What One Surface of a Glucose Transporter Subunit Asks of a Small Binder

The surface covered here is a mixed one. Its middle is greasy, built from phenylalanine, methionine and isoleucine side chains on strands and a loop. Around that middle lie polar glutamines and an asparagine, along with a few charged residues: an aspartate to one side and arginines near the edges. It belongs to the PTS glucose transporter subunit IIA from Eubacteriales, part of a bacterial system that couples sugar uptake to phosphate transfer. The binder is a 63-residue minibinder made of three helices. Every structure and every binding effect described here is computed; nothing has been measured.

Target sequence: MGKPIAFCLYLGYNAGKELPLKGGSPMAVPSVFASPVSGSVLPLSQCEDPCFAQGRMGRGVLLLPSTHTLLAPADAQVYFAFSTGHAVGLQTSLGEQFILHVGLDTHRLQGRGFQLHVSRGDMVARGEPLLTFDPTILTQSGFSLAMPMVFCNCAQRRLRILKLGMVAAGEDLVMLY

Starting binder sequence: MSEVIEKMKKLLEELKKDPGRDPEYYFTIIFELAKEIETEEEKEQFLEILRQMLNIMVEAAKQ

Computed backbone of the complex, before any changes:
């Protein structure tokens, strides 16, 4: 059950370098989120869109995808899926809400190059396909493939990026605690 | 209260009256309002309102 680690971290500032210095949720069980795509992992602050780079939609990571079907990062409910297919919003059973946004300003494609595999209200398992995009359509139309993954309601949680550089789809990428 | 936060609160009230509306409508406006944020205080207030809106949207999706 992992209880010895949490117990040890409680015992001391001196002993627990992984002990949270400021709180996550009072009921904080660490939550791990898989990468929805294979690709490069970058700090969200490197996003060209200030709304993402400056955390205006929440903290997260930036992905530069090399695969083109987004997999669910965790067991979750789809609370929105844009009709244009370029973004989906997911909520875990613990209430963690996050958005996967393909490209920047890609709503302007009006659905061209996107295929949704889910609808609002669907329950998805970690690893389940959410949407597929055609990178050639995006790049030929002048759009970035940059993919913000942002956690919208987790400002009180600590966020750790578990993999730097390259990541495989389905590999553990983000931890909230 | 800043103009962006006033608009965001108005959008929250609209969502409370029509929580079953497609979230795409609300998010289109939310992304436009995010462009108007100028200060850290505005960002903190914006994100708090966004949290409330997301909770409403999630509850509506369970219907």
């Amino acid at each position: 059950m992992g209880k010895p680690i949490a117990f040890c971290l409680y015992l001391g500032y001196n002993a627990g370098k992984e002990l949270p210095l400021k709180g996550g949720s009072p009921m904080a069980v660490p939550s791990v989120f898989a990468s929805p795509v294979s690709g490069s992992v970058l700090p969200l602050s490197q996003c060209e869109d200030p709304c993402f780079a400056q955390g205006r939609m929440g903290r997260g990571v930036l992905l530069l995808p090399s695969t083109h079907t987004l997999l669910a990062p965790a067991d979750a409910q789809v609370y929105f899926a844009f009709s244009t297919g370029h973004a989906v919003g997911l909520q875990t059973s613990l209430g963690e809400q996050f958005i996967l946004h393909v490209g920047l300003d890609t709503h302007r494609l009006q659905g061209r190059g996107f295929q949704l595999h889910v609808s609002r209200g669907d329950m998805v398992a970690r690893g389940e396909p959410l949407l597929t995009f055609d990178p050639t359509i995006l790049t030929q139309s002048g759009f970035s493939l940059a993919m913000p993954m942002v956690f919208c309601n987790c400002a009180q949680r600590r966020l750790r990026i578990l993999k730097l550089g390259m990541v495989a789809a389905g590999e553990d990428l983000v931890m909230l605690y | 209260m800043s103009e962006v936060i006033e608009k965001m609160k108005k959008l929250l009230e609209e969502l409370k009256k029509d929580p079953g509306r497609d979230p795409e409508y609300y998010f289109t406006i939310i992304f436009e309002l995010a462009k108007e944020i100028e200060t850290e205080e505005e960002k903190e207030q914006f994100l708090e309102i966004l949290r409330q809106m997301l909770n409403i949207m999630v509850e509506a999706a369970k219907q």

In the starting model, helices 2 and 3 of the binder do the work. On helix 2, binder Phe27 and Phe31 press into the greasy middle, around target Met57, Phe80 and Phe82. Binder Glu24 hydrogen-bonds to target Ser83, and binder Pro23 rests against target Phe80 and Arg120. On helix 3, binder Lys43 hydrogen-bonds to the backbone of target Gln54, binder Leu54 packs on target Tyr79, Gln97 and Cys152, and binder Asn55 hydrogen-bonds to target Gln97. This is the first working design. Each mutant below is compared with the working design of its moment, and replaces it only if predicted to bind better.

Problem: How is predicted binding affected by P23W/F46I?

Solution: Negatively, and by a large margin. The working design stays. Pro23, on helix 2, packs on target Phe80 and Arg120, while Phe46, on helix 3, only grazes target Arg56 and Met57. With both mutations the model no longer settles on a trustworthy way of docking, so there are no new contacts to read. One inference is that position 23 misses proline's rigid ring, but the two mutations are not separated.

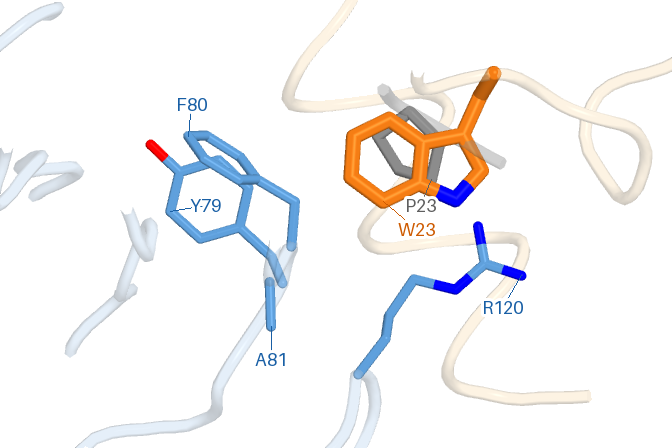
Close-up of P23W, with the old side chain in gray, the new one in orange and target residues Tyr79, Phe80, Ala81 and Arg120 in blue. Only one of the repeated predictions is pictured each time, with dashes for its possible hydrogen bonds; a bond that most other predictions lack is treated as absent in the text.

Problem: True or false: P23L/K62R is predicted to boost the binder's affinity for the target.

Solution: False; predicted affinity goes down, and steeply. The working design is kept. Leu23 still packs on target Phe80 and Arg120, just as proline does. Arg62, near the end of helix 3, lightly touches target Gln77 and Gln91, where lysine brushes Gln77 alone. Binder Leu50 even gains packing on target Met57. These contacts do not explain so large a drop, which is a useful warning: an interface can look intact and still be predicted to bind poorly.

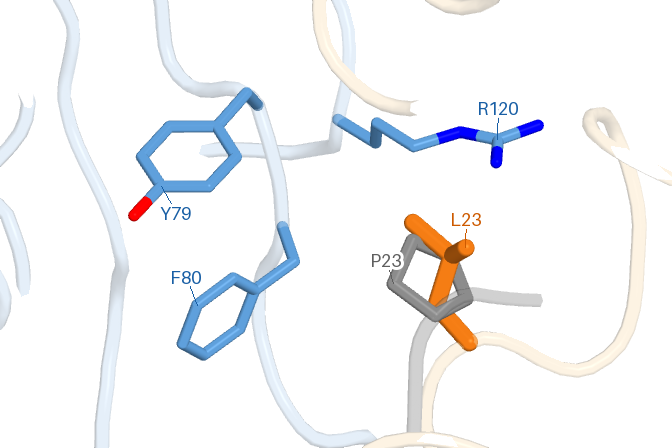
Close-up of P23L beside target residues Tyr79, Phe80 and Arg120.

Problem: Is K17A/F27M harmful or helpful?

Solution: Helpful, according to the prediction, and this mutant becomes the working design. Residue 17 sits on helix 1 and has no steady contact with the target before or after. Residue 27 faces the greasy middle from helix 2. Phe27 packs on target Met57, Tyr79, Phe80, Phe82 and Ile99; Met27 keeps only Phe80 and Phe82. The gain therefore comes despite fewer contacts, and the contacts do not account for it. Methionine's flexible, greasy side chain at least suits phenylalanine neighbors, by inference, but K17A is not ruled out as a contributor.

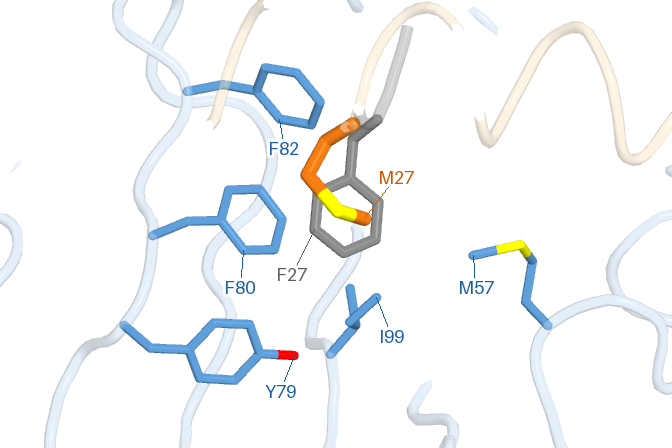
Close-up of F27M beside target residues Met57, Tyr79, Phe80, Phe82 and Ile99.

Problem: Does F31H/I37Y confer improved recognition of the target?

Solution: No, recognition is predicted to worsen greatly, so the working design is unchanged. Phe31 lies at the center of helix 2's contact face, packed on target Phe52, Met57, Phe82 and His101. Ile37, in the loop after that helix, packs on target Arg56. Once both are replaced, the predicted placement of the binder becomes unreliable. Histidine is smaller and more polar than phenylalanine, which probably suits this greasy site less well, though I37Y may share the blame.

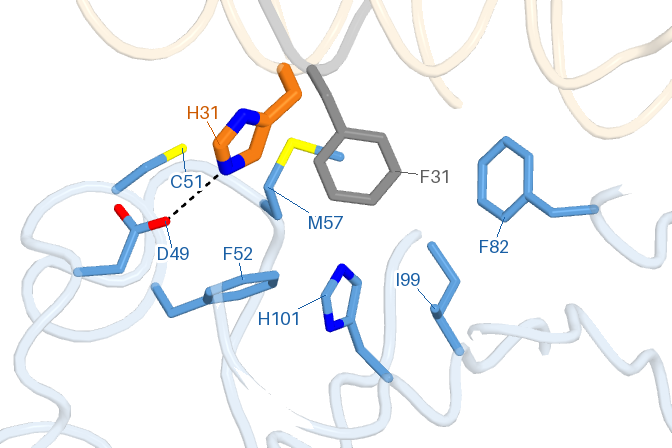
Close-up of F31H beside target residues Asp49, Cys51, Phe52, Met57, Phe82, Ile99 and His101.

Problem: Is E24T/L50F/L54V a gain-of-affinity mutant?

Solution: No, predicted affinity is about unchanged, and the working design stays. On helix 2, Thr24 keeps its packing on target Phe82 and its side chain's hydrogen bond to the backbone of Ser83, but loses the bond to the Ser83 side chain. On helix 3, Phe50 reaches target Ile99 and Cys152 as well as Met57, while Val54 keeps Tyr79 and Gln97 but lets go of Cys152. Elsewhere, binder Phe46 gains packing on target Met57 and binder Ile30 loses it. The likely reading is that gains and losses roughly cancel.

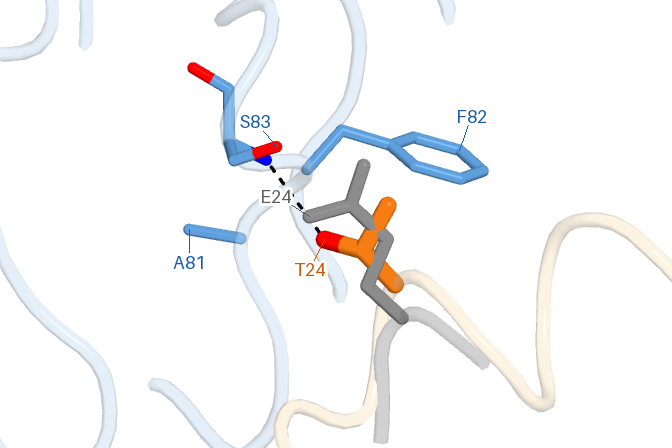
Close-up of E24T beside target residues Ala81, Phe82 and Ser83.

Problem: Thinking about K35A/K43R/F46L for the binder. Worth it?

Solution: Probably not; binding is predicted to fall sharply, and the working design holds its place. Ala35, on helix 2, keeps its backbone hydrogen bond to target Arg56 but loses lysine's packing on Cys51. On helix 3, Arg43 packs on target Gly55 and Arg56, yet gives up lysine's hydrogen bond to the backbone of Gln54. Leu46 has only a light touch on Arg56. Binder Ile37 gains a backbone bond to Arg56, while binder Ala61 loses its packing on Arg120. The missing bond to Gln54 is a plausible cost, but the mutations are not tested apart.

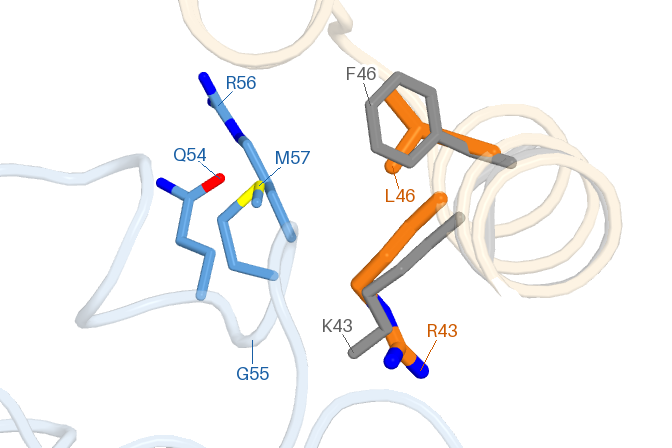
Close-up of K43R and F46L beside target residues Gln54, Gly55, Arg56 and Met57.

Problem: How is predicted binding affected by K35Y/L50M/V58A?

Solution: Positively. This mutant becomes the working design. Lys35 packs on target Cys51 and makes a backbone hydrogen bond to Arg56; Tyr35 trades that bond for one to target Asp49, and packs on both Asp49 and Cys51. On helix 3, Met50 adds target Cys152 to leucine's contact with Met57. Ala58 keeps valine's packing on Tyr79 but loses Gln91, and binder Leu54 gains a backbone bond to Gln97. Tyrosine offers both an aromatic ring and a hydroxyl, a combination that plausibly suits the spot beside Asp49. The three mutations still share the credit.

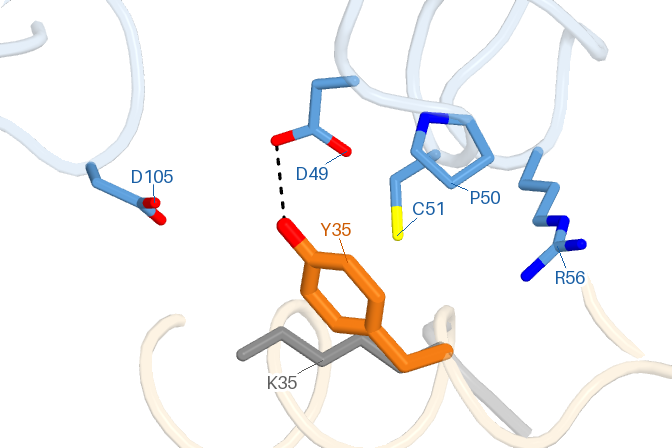
Close-up of K35Y beside target residues Asp49, Pro50, Cys51, Arg56 and Asp105.

Problem: True or false: A34M/E36K/L47I is predicted to boost the binder's affinity for the target.

Solution: False; predicted affinity goes down, by a lot. The working design remains. Met34, on helix 2, adds packing on target Phe52 and Met57 to alanine's contact with Cys51, and its backbone bond to Arg56 survives. Residue 36 only skims Arg56 with either side chain. On helix 3, Ile47 swaps leucine's firm packing on Met57 for faint touches on Gly55, Arg56 and Cys152. One possible cost is charge: E36K puts a positive side chain near positive Arg56. No single mutation can be blamed, but extra contacts at position 34 clearly do not rescue the mutant.

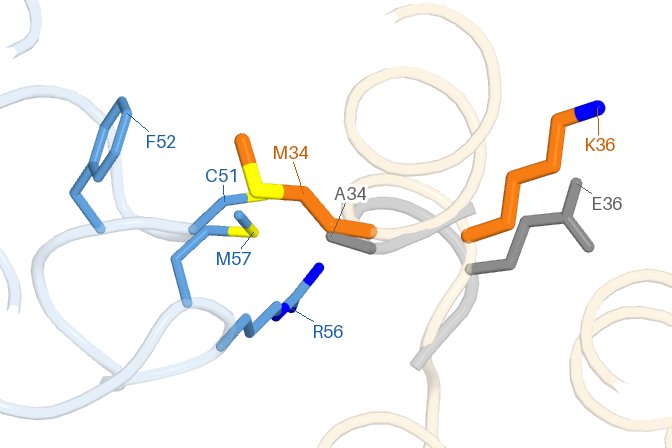
Close-up of A34M and E36K beside target residues Cys51, Phe52, Arg56 and Met57.

Problem: Is E24D/L54F/A61I harmful or helpful?

Solution: Harmful, by prediction, and strongly so. The working design is retained. Glu24 packs on target Phe82 and Ser83 and hydrogen-bonds to Ser83 through its side chain. Leu54 packs on target Tyr79, Gln97 and Cys152, with a backbone bond to Gln97, and Ala61 packs on Tyr79 and Arg120. In the mutant the model offers no dependable docking. Phenylalanine and isoleucine are both bulkier than the residues they replace on helix 3, so crowding there is a reasonable suspicion, though not an isolated cause.

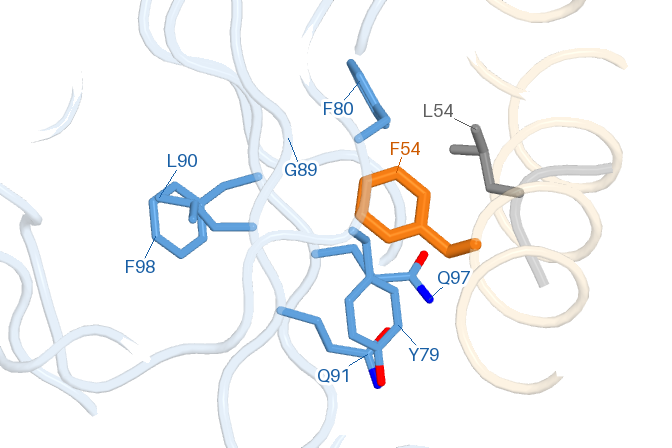
Close-up of L54F beside target residues Tyr79, Phe80, Gly89, Leu90, Gln91, Gln97 and Phe98.

Problem: Does E36V/M50L/A58L confer improved recognition of the target?

Solution: No, recognition is predicted to worsen by a large amount, and the working design is not replaced. Val36 grazes target Arg56 much as glutamate does. Leu50 has only a weak hold on target Met57 and Cys152, where methionine packs firmly. Leu58 gains target Gln77 and Gln91 while keeping Tyr79, and binder Phe46 picks up Met57. Against that, binder Leu54 loses its backbone bond to Gln97 and binder Ala61 its packing on Tyr79. Leucine at 58 may be too large to let its neighbors sit well, an inference the combined mutant cannot confirm.

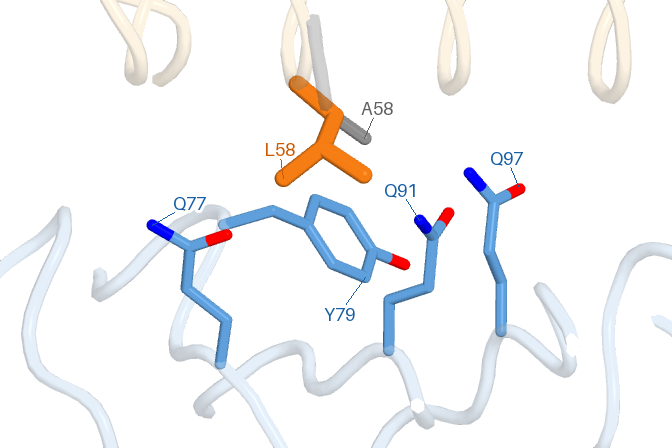
Close-up of A58L beside target residues Gln77, Tyr79, Gln91 and Gln97.

Problem: Is Y35E/K43F a gain-of-affinity mutant?

Solution: No, it greatly reduces predicted affinity. The working design stands. Tyr35 hydrogen-bonds to target Asp49 and packs on it and on Cys51. Lys43 packs on target Arg56 and uses its side chain to bond to the backbone of Gln54. With both replaced, the model finds no docking it can trust. Glutamate at 35 would bring a negative charge toward negative Asp49, so repulsion is a likely part of the trouble, alongside whatever K43F costs.

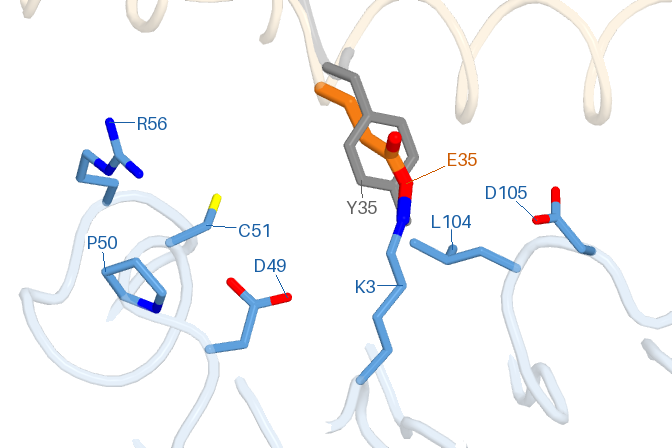
Close-up of Y35E beside target residues Lys3, Asp49, Pro50, Cys51, Arg56, Leu104 and Asp105.

Problem: Thinking about R51E/L54I for the binder. Worth it?

Solution: Probably, yes. A gain in binding is predicted, and this mutant becomes the working design. Arg51, on helix 3, merely packs on target Asn153; Glu51 also hydrogen-bonds to it, and makes a backbone bond to target Gln97. Ile54 keeps leucine's packing on Tyr79, Gln97 and Cys152 but drops its own backbone bond to Gln97. Further off, binder Phe31 gains packing on Ile99, binder Asn55 a bond to Gln91 and binder Ala58 a backbone bond to Gln77, while binder Ala61 loses Tyr79. Glutamate's polar match with Asn153 is a plausible source of the gain, but L54I comes with it.

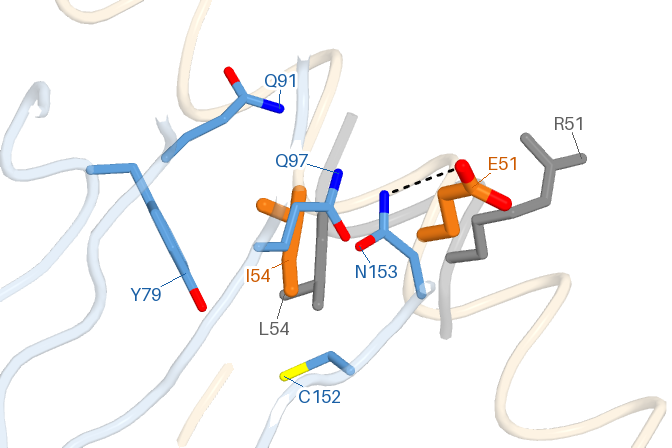
Close-up of L54I and R51E beside target residues Tyr79, Gln91, Gln97, Cys152 and Asn153.

Problem: How is predicted binding affected by N55F/A60G/K62F?

Solution: Negatively, and heavily. The working design is kept. All three sites are on helix 3. Asn55 hydrogen-bonds to target Gln91 and Gln97, whereas Ala60 and Lys62 only brush target Arg120 and Gln77. The mutant has no reliable predicted docking. Phenylalanine's side chain cannot hydrogen-bond to the two glutamines as asparagine's does, which may explain part of the loss; the other two mutations remain possible contributors.

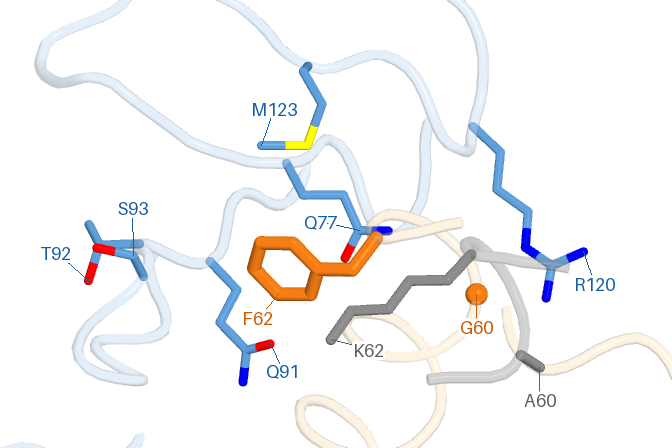
Close-up of K62F and A60G, laid onto the earlier design's pose, beside target residues Gln77, Gln91, Thr92, Ser93, Arg120 and Met123.

Problem: True or false: E24H/A60H is predicted to boost the binder's affinity for the target.

Solution: False; predicted affinity goes down, again by a wide margin, and the working design stays. Glu24 is the helix 2 residue that bonds to target Ser83 and packs on Phe82. Ala60 sits lightly near target Arg120. With histidine at both sites, the predicted docking falls apart. Losing glutamate's charge is not a sufficient explanation, since the mutant carrying threonine at 24 holds level. The cause is left open.

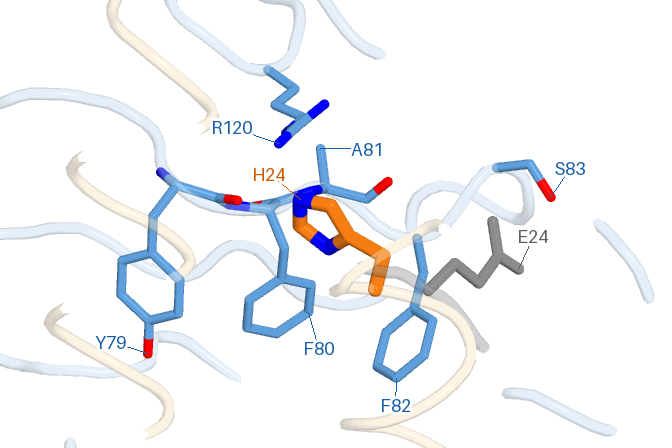
Close-up of E24H, laid onto the earlier design's pose, beside target residues Tyr79, Phe80, Ala81, Phe82, Ser83 and Arg120.

Problem: Is I30E/F46Y harmful or helpful?

Solution: Harmful, the prediction says, and severely. The working design does not change. Ile30, on helix 2, packs on target Met57, and Phe46, on helix 3, lightly touches Met57 and Arg56. The mutant yields no docking worth trusting. A charged glutamate is a poor partner for greasy Met57, so I30E is the more obvious suspect, but F46Y is not cleared.

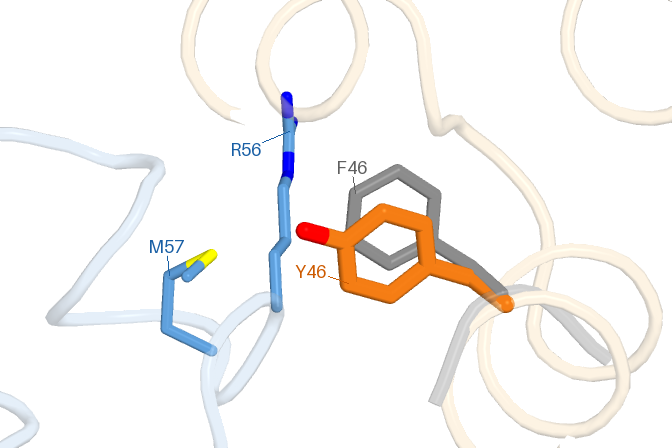
Close-up of F46Y, laid onto the earlier design's pose, beside target residues Arg56 and Met57.

Problem: Does A34G/I54V confer improved recognition of the target?

Solution: No, recognition is predicted to worsen markedly, leaving the working design in place. Ala34 packs on target Cys51 and makes a backbone bond to Arg56; Ile54 packs on Tyr79, Gln97 and Cys152. In the mutant these contacts can no longer be placed with confidence. Valine at 54 appears earlier in a mutant that holds level, although in a different background. Glycine tends to loosen helices, so A34G may well be the costlier mutation.

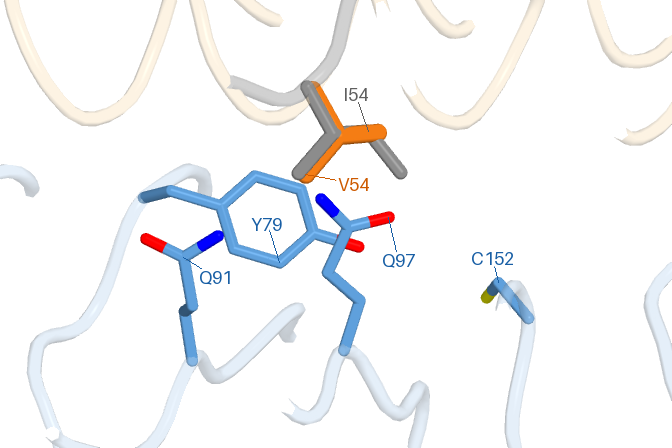
Close-up of I54V, laid onto the earlier design's pose, beside target residues Tyr79, Gln91, Gln97 and Cys152.

Problem: Is E24D/A60L a gain-of-affinity mutant?

Solution: No, it sharply reduces predicted affinity, and the working design carries on. Asp24 keeps glutamate's negative charge on a shorter side chain, yet the bonds to target Ser83 cannot be counted on, because the whole docking turns uncertain. Leu60 puts a larger greasy group where alanine only skims target Arg120. Nothing here shows which mutation does the damage. It does show that keeping the charge at 24 is not enough to save this pair.

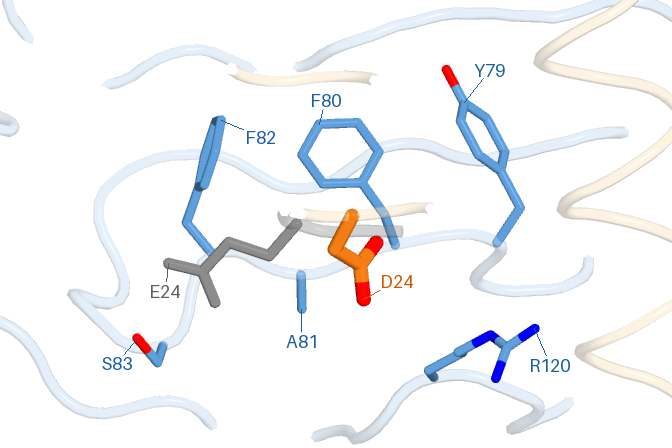
Close-up of E24D, laid onto the earlier design's pose, beside target residues Tyr79, Phe80, Ala81, Phe82, Ser83 and Arg120.

Problem: Thinking about T28E/F31V for the binder. Worth it?

Solution: Probably not; binding is predicted to fall a long way. The working design is untouched. Both sites are on helix 2. Thr28 only skims target Phe82, while Phe31 packs on Phe52, Met57, Phe82, Ile99 and His101. The mutant has no dependable docking. Valine is greasy but much smaller than phenylalanine, so it probably cannot fill the same space; T28E may add to the loss by placing a charge near Phe82.

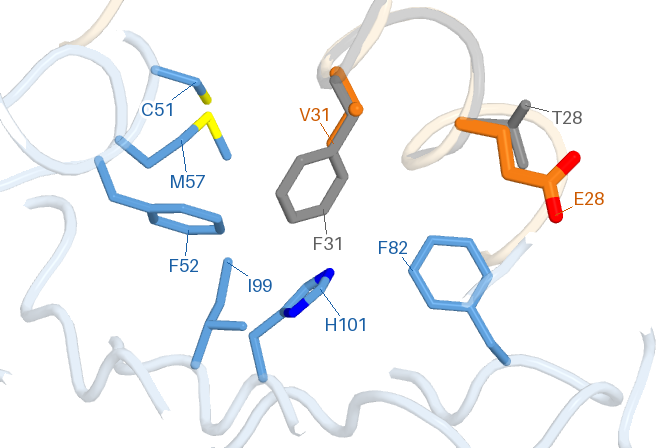
Close-up of F31V and T28E, laid onto the earlier design's pose, beside target residues Cys51, Phe52, Met57, Phe82, Ile99 and His101.

Problem: How is predicted binding affected by F31M/F46Q?

Solution: Negatively, though this is a plain loss rather than a collapse. The working design remains. Met31 still packs on target Met57 and Phe82 but lets go of Phe52, Ile99 and His101. On helix 3, Gln46 gains a side-chain hydrogen bond to the backbone of target Arg56, in place of phenylalanine's light touches. That new bond does not offset the loss. Methionine lacks phenylalanine's broad aromatic ring, the likeliest reason for the thinner contact at 31.

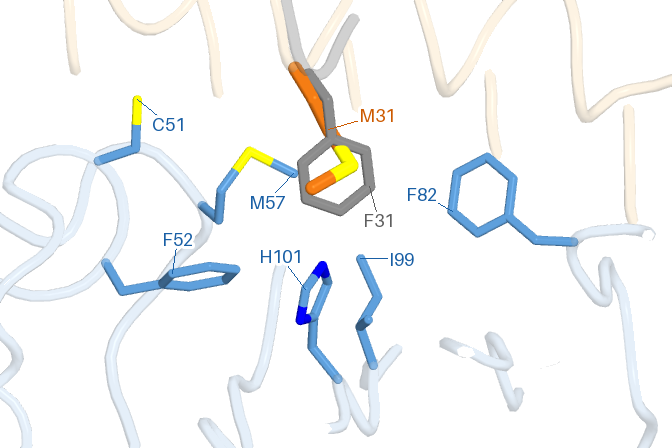
Close-up of F31M beside target residues Cys51, Phe52, Met57, Phe82, Ile99 and His101.

The best design overall is therefore the one carrying K17A/F27M, K35Y/L50M/V58A and R51E/L54I together. It is predicted to bind far better than the starting design, with a confidently modelled interface.

Final binder sequence: MSEVIEKMKKLLEELKADPGRDPEYYMTIIFELAYEIETEEEKEQFLEIMEQMINIMAEAAKQ

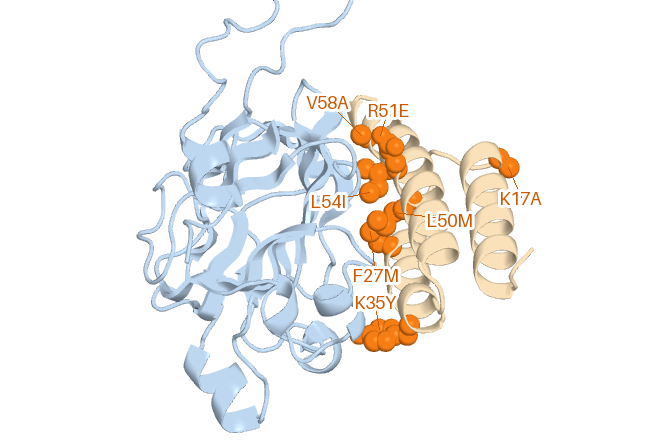
The whole final complex, with the target in pale blue, the binder in pale orange and the side chains that differ from the start as orange spheres.

What does this target want from a binder? The predictions favor a greasy core on helix 2. Position 31 carries the widest set of contacts and favors phenylalanine: histidine, valine and methionine all appear in mutants that lose. Position 27 accepts methionine, and position 30 favors a greasy residue over a charged one. On helix 3, methionine at 50 and isoleucine at 54 go with the gains, while phenylalanine at 54 goes with a large loss.

Around that core, polar groups need matching partners. The predictions favor tyrosine at 35 beside target Asp49, and glutamate at 51 beside Asn153. They also favor keeping lysine at 43 for the backbone of Gln54 and asparagine at 55 for Gln91 and Gln97. Glutamate at 24 is the safe choice near Ser83; threonine is tolerated in one mutant, while aspartate and histidine appear only in losing ones.

Some places favor restraint. Proline at 23 and alanine at 34, 60 and 61 are best left alone, and alanine at 58 is favored over leucine. A negative charge facing Asp49, or a charge pressed against the greasy middle, is best avoided. Since every mutant combines mutations, these are leanings for single positions, not proofs. Nor does counting contacts settle the matter: F27M comes with a gain while touching less, and A58L with a loss while touching more.